# Mutating an antibody Fv against a carboxyltransferase domain-containing protein

Target, a carboxyltransferase domain-containing protein: MESKTKTLLRVPVYYSDEFGLDIEQITKTKSLTSEELINLHSNIEYEVKMIGFNPGFAYLGDLDKKLRIPRLSKPRINLLPGSVGIAENRTGIYPFGGPGGWNILGRTPLKLFDDNKENPFLIKQDMRVKFDPITKKEFESFN

Starting Fv, with heavy and light chains each numbered sequentially: VH: EVQLVESGGGLVQPGGSLRLSCAASGFTFGHSYMHWVRQAPGKGLEWVAAIFPGNDDTYYADSVKGRFTISADTSKNTAYLQMNSLRAEDTAVYYCSRLEIDDPELVWGQGTLVTVSS VL: DIQMTQSPSSLSASVGDRVTITCRASQDIIFFLAWYQQKPGKAPKLLIYSAINLASGVPSRFSGSRSGTDFTLTISSLQPEDFATYYCQQLKSFPYTFGQGTKVEIK

Backbone model:
């Protein structure tokens, strides 16, 4: 079996208070600026450590030690699809709307699930993931 | 390693009460849903109840609502199922499990038998 | 509540046969479905999560698939140790309901 080069998936992320529900609390708790938070999160190529029970949800790691934070004490009920979060030493992206207990930093306009494709989930076990910060305008025009 | 150990099963008369315990280890107890699932002899699996111990959010199957109470003690890493007004149809092996939609692991205990009989 | 209709309730097959078991959800559950194997006297064991992902340590002869609200567990070449009862469970919304189970018997 030959060794294979892992595919790098670049994920655009709009880090904002509009979608990054926990940015303010994390920056306060960690004594970071929002810019520092974004740089620490986005400047790493992450490995897919495993695929979780939330369909298409990949556990990406390892998160910078400065960003490591416990899950929320109460999970949210209605996260938006594409919500980008952190918990413990992992980061990840919620493919669907619904409940989740991770701290949310922003939102990607990428579709993590596309039922029209032969393989409907974008992120696979053999990938690396890098987050690319984008502006609100870029998020809204992504289509 | 995540481990779950159920206890407290036994024989009880109809109308009686029993409290089951699920001792947990190997994870942050307050940050995962804990579930009870039961299986009557010769029958299929039935989801019974869930709790998020961090905030005591609880959910119940209609078949047990009003009679069973799920609770948790985070200082002991233990979930409980208080079963009141027991009926013959509550006879089952009761499993606890850790199942959280954004958690990487699914774990089941080995089960504890509850028999409701005169 | 979401009902899971599992079929067949039992089947008999020979070692080496391809076996399929189906579950139908009463509502769209996307890929929020798990498959379990249960042997007598034992707790259920996870086989497939997210409808299509093989759980750790599970043989590659097991696979899962989805077509709309119809879900299939396949055993590509049945082995003697695959004698068991199989359950699906939806994980989309509470209550997290199970299918009725399928008993697989080896001829």
């Amino acid at each position: 079996m030959e060794s294979k080069t892992k595919t790098l998936l670049r994920v655009p992320v709009y880090y904002s208070d509009e979608f990054g529900l926990d940015i303010e609390q994390i920056t306060k708790t960690k004594s970071l600026t929002s810019e520092e938070l974004i740089n620490l999160h986005s400047n790493i190529e992450y490995e897919v450590k495993m695929i979780g029970f939330n369909p298409g949800f990949a556990y990406l790691g390892d998160l910078d030690k400065k960003l490591r934070i416990p899950r929320l004490s109460k999970p949210r009920i209605n996260l938006l699809p594409g919500s980008v979060g952190i918990a413990e030493n992992r980061t990840g992206i919620y493919p669907f709307g619904g409940p989740g207990g991770w701290n949310i930093l922003g939102r990607t306009p990428l579709k993590l699930f596309d039922d029209n494709k032969e393989n409907p989930f974008l992120i696979k076990q053999d990938m690396r993931v890098k987050f690319d910060p984008i502006t609100k305008k870029e998020f809204e025009s992504f289509n | 390693e995540v481990q779950l150990v159920e206890s407290g099963g036994g024989l009880v008369q109809p109308g009686g009460s029993l409290r089951l315990s699920c001792a947990a280890s190997g994870f942050t107890f307050g940050h995962s849903y804990m579930h009870w699932v039961r299986q009557a002899p010769g029958k299929g699996l039935e989801w019974v109840a869930a709790i998020f111990p961090g905030n005591d959010d609880t959910y119940y199957a209609d078949s047990v609502k009003g009679r069973f109470t799920i609770s948790a003690d985070t200082s002991k890493n233990t979930a409980y199922l208080q079963m009141n007004s027991l009926r013959a149809e509550d006879t089952a092996v009761y499993y606890c499990s850790r199942l959280e939609i954004d958690d990487p692991e699914l774990v089941w205990g080995q089960g504890t038998l509850v028999t409701v009989s005169s | 509540d979401i009902q899971m209709t599992q079929s067949p309730s039992s089947l008999s097959a020979s070692v080496g046969d391809r076996v399929t078991i189906t579950c139908r959800a009463s509502q769209d559950i996307i890929f929020f479905l798990a498959w379990y194997q249960q042997k007598p006297g034992k707790a259920p064991k996870l086989l497939i999560y997210s409808a299509i992902n093989l759980a750790s340590g599970v043989p590659s002869r097991f696979s899962g698939s989805r077509s709309g609200t119809d879900f299939t567990l396949t055993i590509s070449s049945l082995q003697p140790e695959d004698f068991a009862t199989y359950y699906c469970q939806q994980l989309k919304s509470f209550p997290y309901t199970f299918g009725q189970g399928t008993k697989v018997e080896i001829k």

All structures and outcomes below are computed predictions, and none was tested at the bench.

## Heavy G54R and light L91Q

With heavy G54R and light L91Q, the binder was predicted to bind less avidly. Heavy G54 had only grazed target S73, while light L91 had packed against target F53. The variant had no reliable pose, so the cause was uncertain: arginine may have been too bulky, or glutamine too polar beside an aromatic ring. The starting design remained the parent sequence.

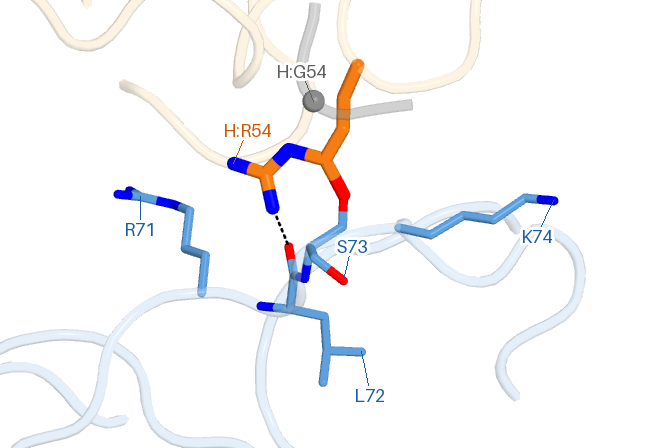
Heavy G54R near target R71, L72, S73 and K74, with the old side chain gray, the new one orange and target residues blue. Dashes in these pictures mark polar contacts in a single prediction; the discussion ignores those that don't recur across predictions.

## Heavy L106Y and light S50H

The heavy L106Y, light S50H variant's predicted affinity decreased sharply. Heavy L106 had rested on target F53, and light S50 had hydrogen-bonded to the backbone of target G52 and F53. New rings may have fitted poorly around this loop, but the complex was too uncertain to check.

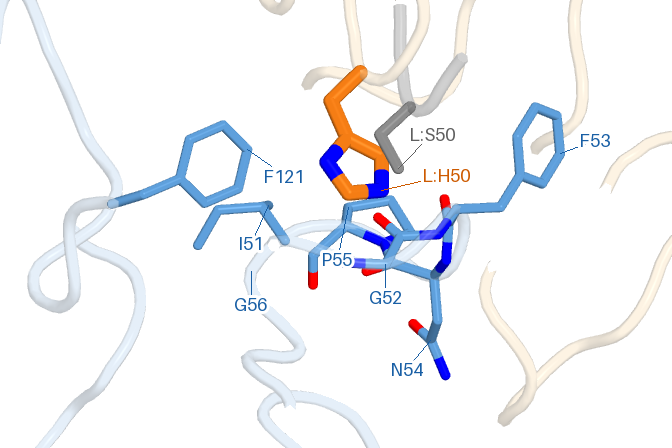
Light S50H beside target G52, F53, N54 and P55.

## Heavy H31E and light F32Y

In simulations, the heavy H31E, light F32Y variant was predicted to bind less favorably than the parent sequence. Heavy H31 had leaned on target R71, and light F32 on target N54, P55 and F96. Glutamate near arginine looked reasonable on paper, but no dependable structure emerged to show a salt bridge or identify the costly mutation.

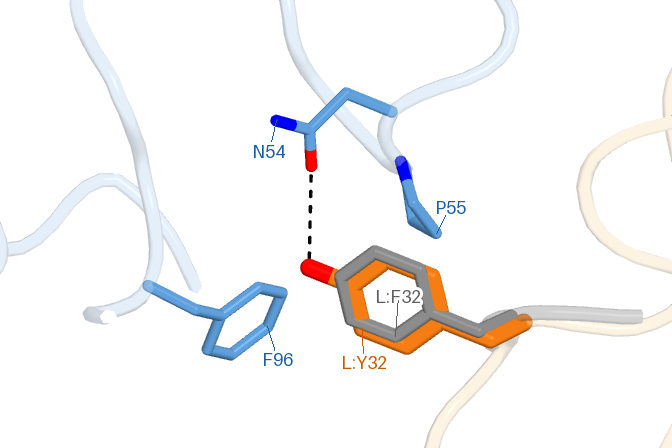
Light F32Y with target N54, P55 and F96.

## Heavy N55W and heavy D102I

With heavy N55W and D102I, the binder was expected to bind far less avidly. Heavy N55 had touched target K74. Heavy D102, in CDR-H3, had hydrogen-bonded to target Y94 and the backbone of target G101. An isoleucine side chain cannot make those bonds, a plausible cause, although the variant could not be placed with confidence.

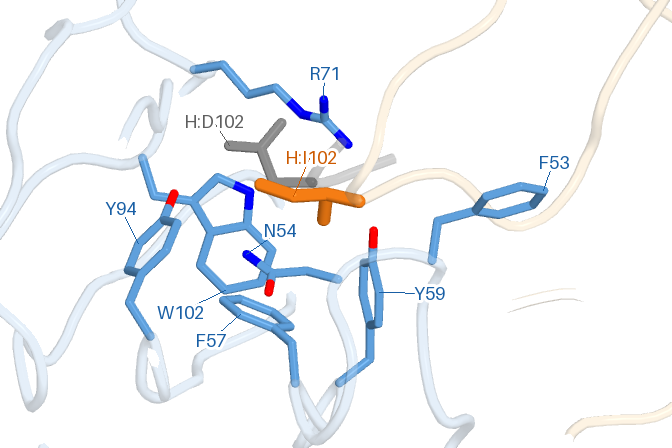
Heavy D102I among target Y59, R71, Y94 and W102.

## Heavy I101F and heavy D102F

The heavy I101F, D102F variant's computed affinity fell steeply. Heavy I101 had met target N54 through packing and a backbone hydrogen bond. No trustworthy pose resulted, but adjacent phenylalanines may have crowded the site while removing the aspartate's polar contacts.

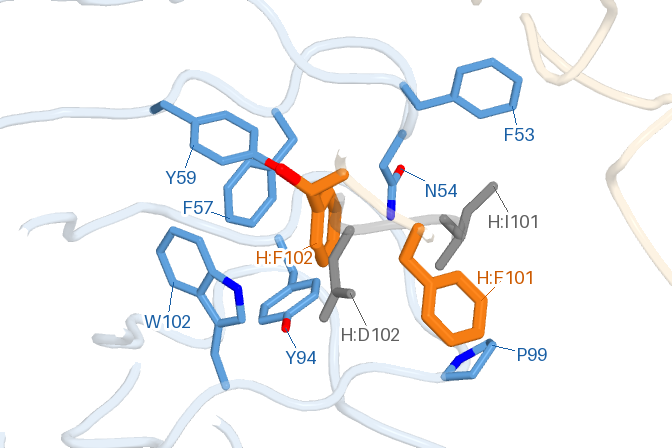
Heavy I101F and D102F near target N54, Y59, Y94 and W102.

## Heavy G30I and heavy G54A

In simulations, the heavy G30I, G54A variant was predicted to bind far more favorably than the parent sequence, and both mutations were carried forward. These glycines, in CDR-H1 and CDR-H2, had scarcely reached target S73. Their replacements both packed against target P75, suggesting that covering this proline with nonpolar side chains paid off, though their separate contributions were unknown.

The neighbors shifted too. Heavy H31 gained contact with target P75 and a hydrogen bond to the target L72 backbone. Heavy F52 and N55 left target S73 and K74, respectively, for I77, and heavy I101 lost its backbone bond to target N54.

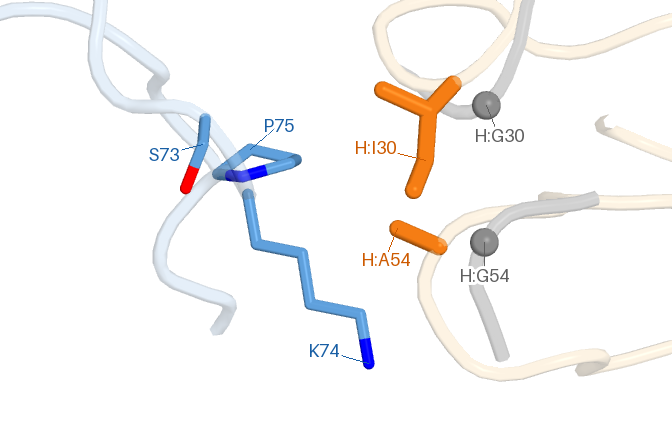
Heavy G30I and G54A near target S73, K74 and P75, with the old binder overlaid on the new pose.

## Heavy I30E and light F32Y

With heavy I30E and light F32Y, modelled binding was much weaker. Heavy E30 made no lasting contact where isoleucine had covered target P75, and heavy H31 lost target L72 and P75. Light Y32 gained a hydrogen bond to target N54 but left F96. Heavy I101 also regained its bond to target N54, yet these polar gains apparently could not replace the lost packing.

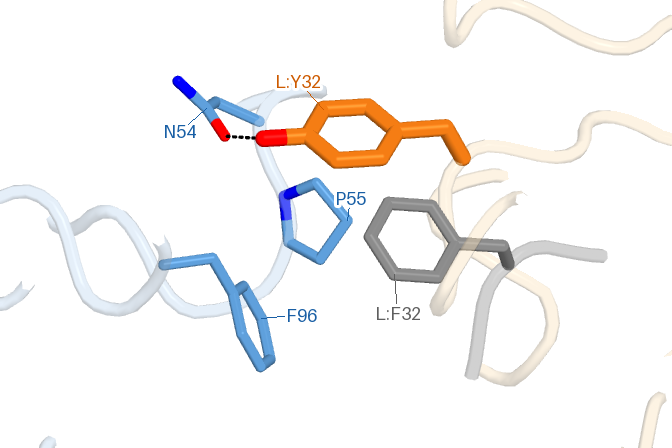
Light F32Y beside target N54, P55 and F96.

## Heavy H31D and heavy D102Y

The heavy H31D, D102Y variant's predicted affinity dropped substantially. Heavy D31 formed a salt bridge with target R71 but gave up histidine's contacts with target L72, P75 and G101. Heavy Y102 found packing and hydrogen bonds at target N54 and P99, while losing aspartate's salt bridge to target R71 and its bonds to Y94 and G101. The original network seemed worth more than the new one.

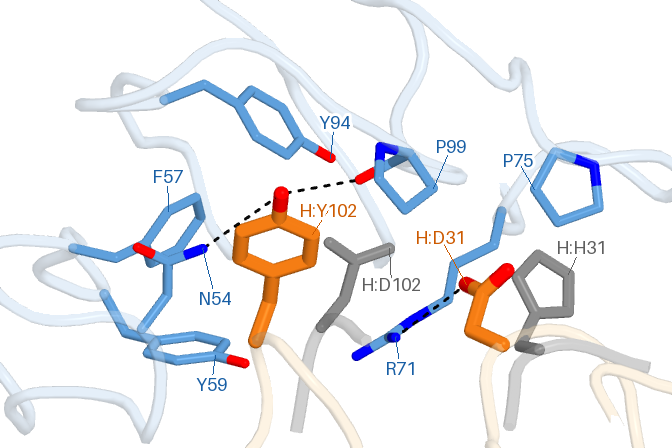
Heavy H31D and D102Y with target N54, R71, P75, Y94 and P99.

## Heavy L106D and light F32N

In simulations, the heavy L106D, light F32N variant's computed binding was far less favorable than that of the parent sequence. Both mutations put polar groups where hydrophobic side chains had sat, heavy L106 against target F53 and light F32 against target P55 and F96. Losing that cover probably hurt, though the new geometry was unresolved.

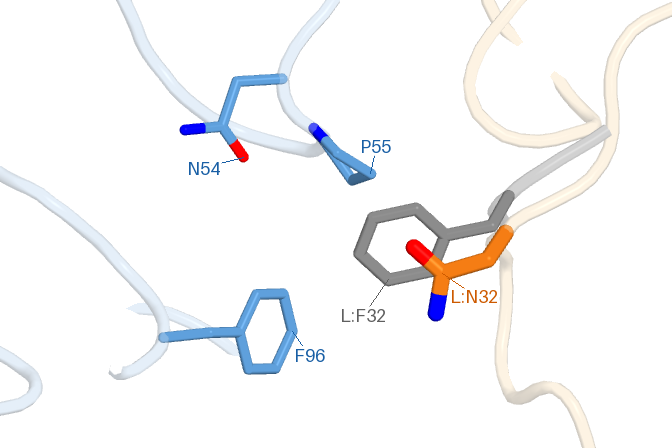
Light F32N near target N54, P55 and F96.

## Heavy F52G and heavy D102G

With heavy F52G and D102G, the binder was predicted to hold the target much less tightly. Removing the heavy F52 ring ended its packing with target I77 and P99, and nearby heavy A54 and N55 lost packing too. Heavy G102 kept only the backbone bond to target Y59, suggesting that the backbone could not stand in for the missing side chains.

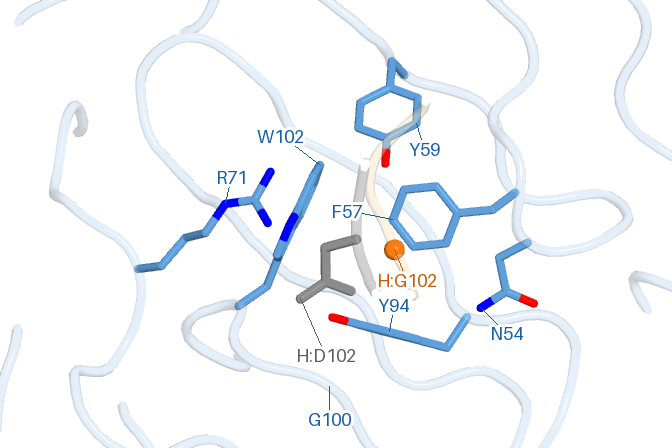
Heavy D102G among target Y59, R71, Y94 and W102.

## Light I30V and light F31W

The light I30V, F31W variant's computed affinity decreased. Both CDR-L1 positions lost target F113, although valine kept target F96 and tryptophan kept target P55, P120 and F121. New contacts from light S50 and I52 around target N119 to F121 apparently did not compensate.

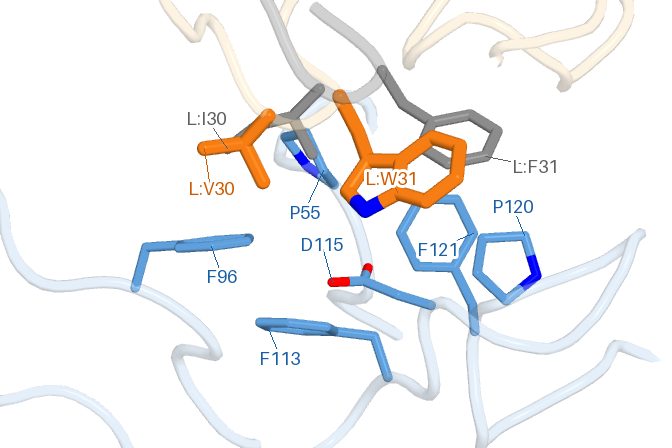
Light I30V and F31W with target P55, F96, F113, P120 and F121.

## Light F32M and light N53M

In simulations, the light F32M, N53M variant was predicted to bind much less favorably than the parent sequence. Light N53 had only brushed target I51, so losing the light F32 ring against target P55 and F96 was the more obvious suspect. Without a credible pose, that remained a guess.

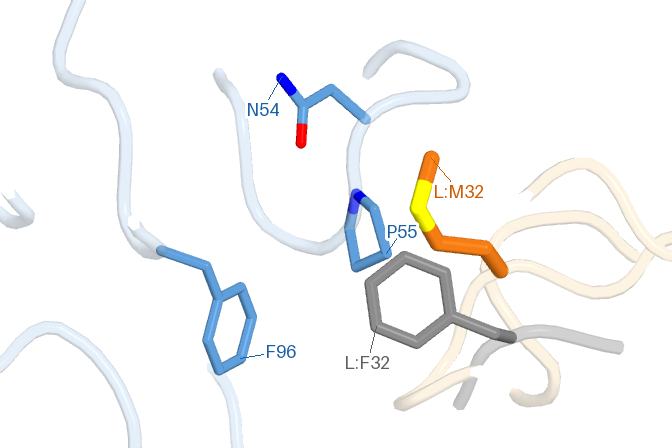
Light F32M beside target N54, P55 and F96.

## Heavy I101L and light F32N

With heavy I101L and light F32N, binding was expected to be far weaker. Heavy I101 had fitted against target P75, P99 and G100, where leucine's different branching might have mattered. However, the variant's placement was uncertain, and light F32N had already appeared in another large loss, so leucine could not be judged separately.

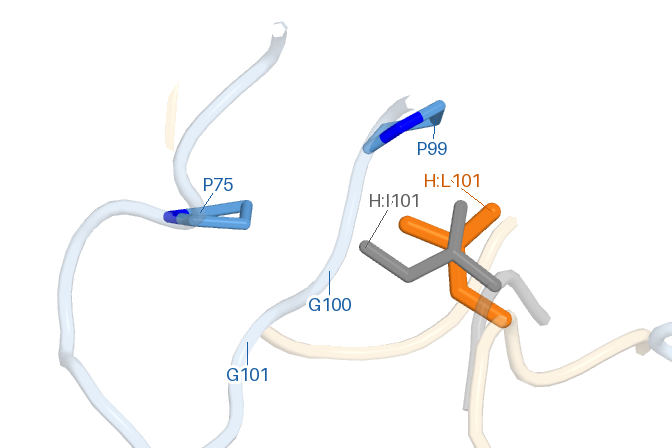
Heavy I101L near target P75, P99, G100 and G101.

## Light Y49W and light S50I

The light Y49W, S50I variant's predicted affinity was roughly maintained, and the parent sequence was kept. Light Y49 and S50 had hydrogen-bonded to the target backbone at I51 and F53. Both bonds disappeared, but tryptophan still covered target G52 and F53, and isoleucine touched F53 as well as P55. Nonpolar packing may have offset the lost bonds.

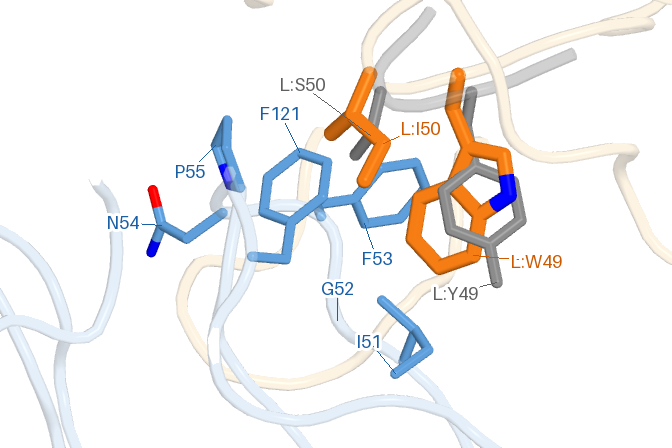
Light Y49W and S50I along target I51, G52, F53 and P55.

## Heavy I101N and light Y49Q

From simulations, the heavy I101N, light Y49Q variant was expected to bind far less favorably than the parent sequence. Heavy N101 abandoned target P75, P99 and G100 and only skimmed N54 and Y59. Light Q49 added a hydrogen bond to the target G52 backbone, but neither it nor heavy P104 packed there any longer. Lost nonpolar contact probably outweighed that bond and the extra contacts made by heavy D102.

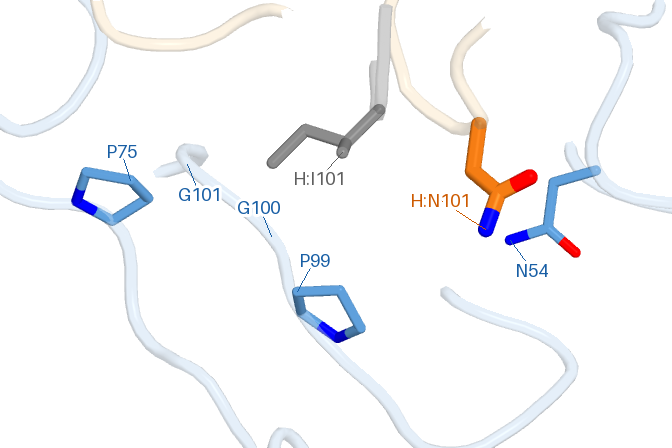
Heavy I101N with target N54, P75, P99 and G100.

## Heavy E100D and heavy P104V

With heavy E100D and P104V, the binder was predicted to bind more avidly, and this variant became the parent sequence. Heavy D100 kept the salt bridge to target R71, heavy V104 kept proline's partners (target M50, G52 and Y59), and light Y49 gained packing against target I51. Such similar contacts explained little. The shorter acid or the removal of proline's backbone constraint may have seated CDR-H3 better.

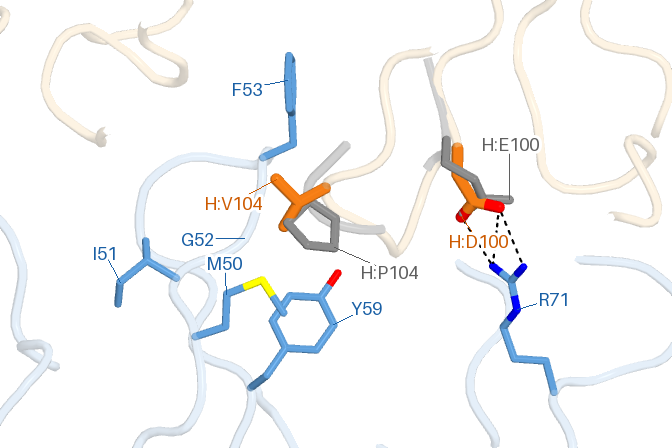
Heavy E100D and P104V with target M50, G52, Y59 and R71.

## Heavy V104P and light F32W

The heavy V104P, light F32W variant's computed affinity decreased greatly. The restored proline touched target F53 in place of G52, while light W32 exchanged target F96 for N54, as tyrosine had. Either change could have contributed, and neither was kept.

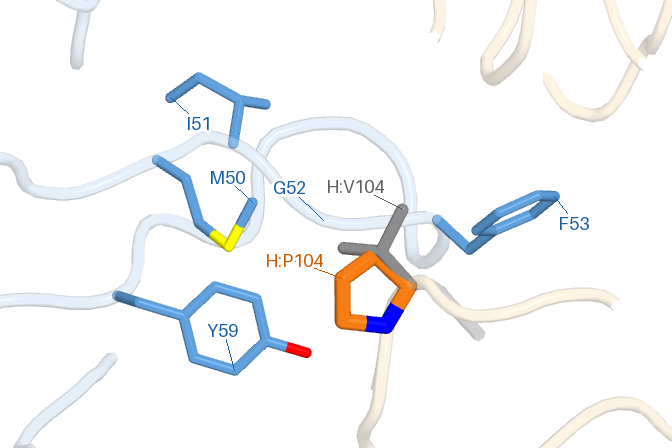
Heavy V104P near target M50, G52, F53 and Y59.

## The resulting design

The best design combined heavy G30I, G54A, E100D and P104V with the original light chain. It had a confidently modelled interface and was predicted to bind far better than the start.

Final sequence: VH: EVQLVESGGGLVQPGGSLRLSCAASGFTFIHSYMHWVRQAPGKGLEWVAAIFPANDDTYYADSVKGRFTISADTSKNTAYLQMNSLRAEDTAVYYCSRLDIDDVELVWGQGTLVTVSS VL: DIQMTQSPSSLSASVGDRVTITCRASQDIIFFLAWYQQKPGKAPKLLIYSAINLASGVPSRFSGSRSGTDFTLTISSLQPEDFATYYCQQLKSFPYTFGQGTKVEIK

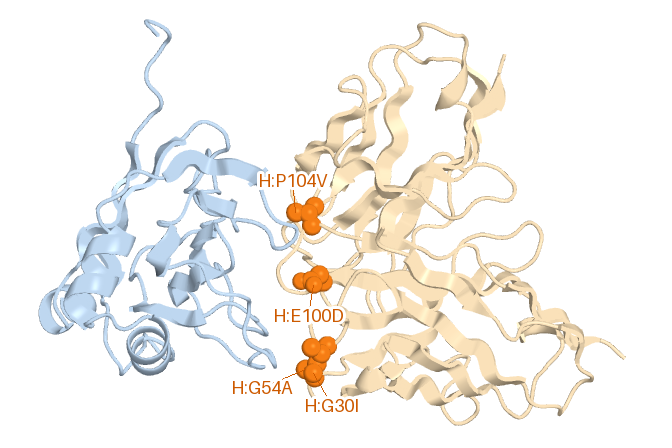
The final complex, with the target pale blue, the binder pale orange and the mutated side chains as orange spheres.

## What this target wanted from a binder

Because mutations came in pairs, preferences at single positions remained inferences. The predictions favored nonpolar cover for target P75 from heavy I30, A54 and I101, with heavy H31 alongside and the heavy F52 ring against target I77 and P99. Around target R71 they favored aspartates at heavy 100 and 102, the latter also bonding to target Y94 and G101.

Along target M50 to P55, the favored side chains were mostly hydrophobic: heavy V104 and L106, light L91 and an aromatic at light 49. Light I30 and F31 covered target F113, and light F32 spanned target P55 and F96. Light 49 and 50 together tolerated trading hydrogen bonds for packing.

The predictions argued against swapping hydrophobic contacts for polar or charged groups, even when a new hydrogen bond appeared. They also favored leaving heavy D102 and light F32 alone, since every variant that replaced either was predicted to bind worse.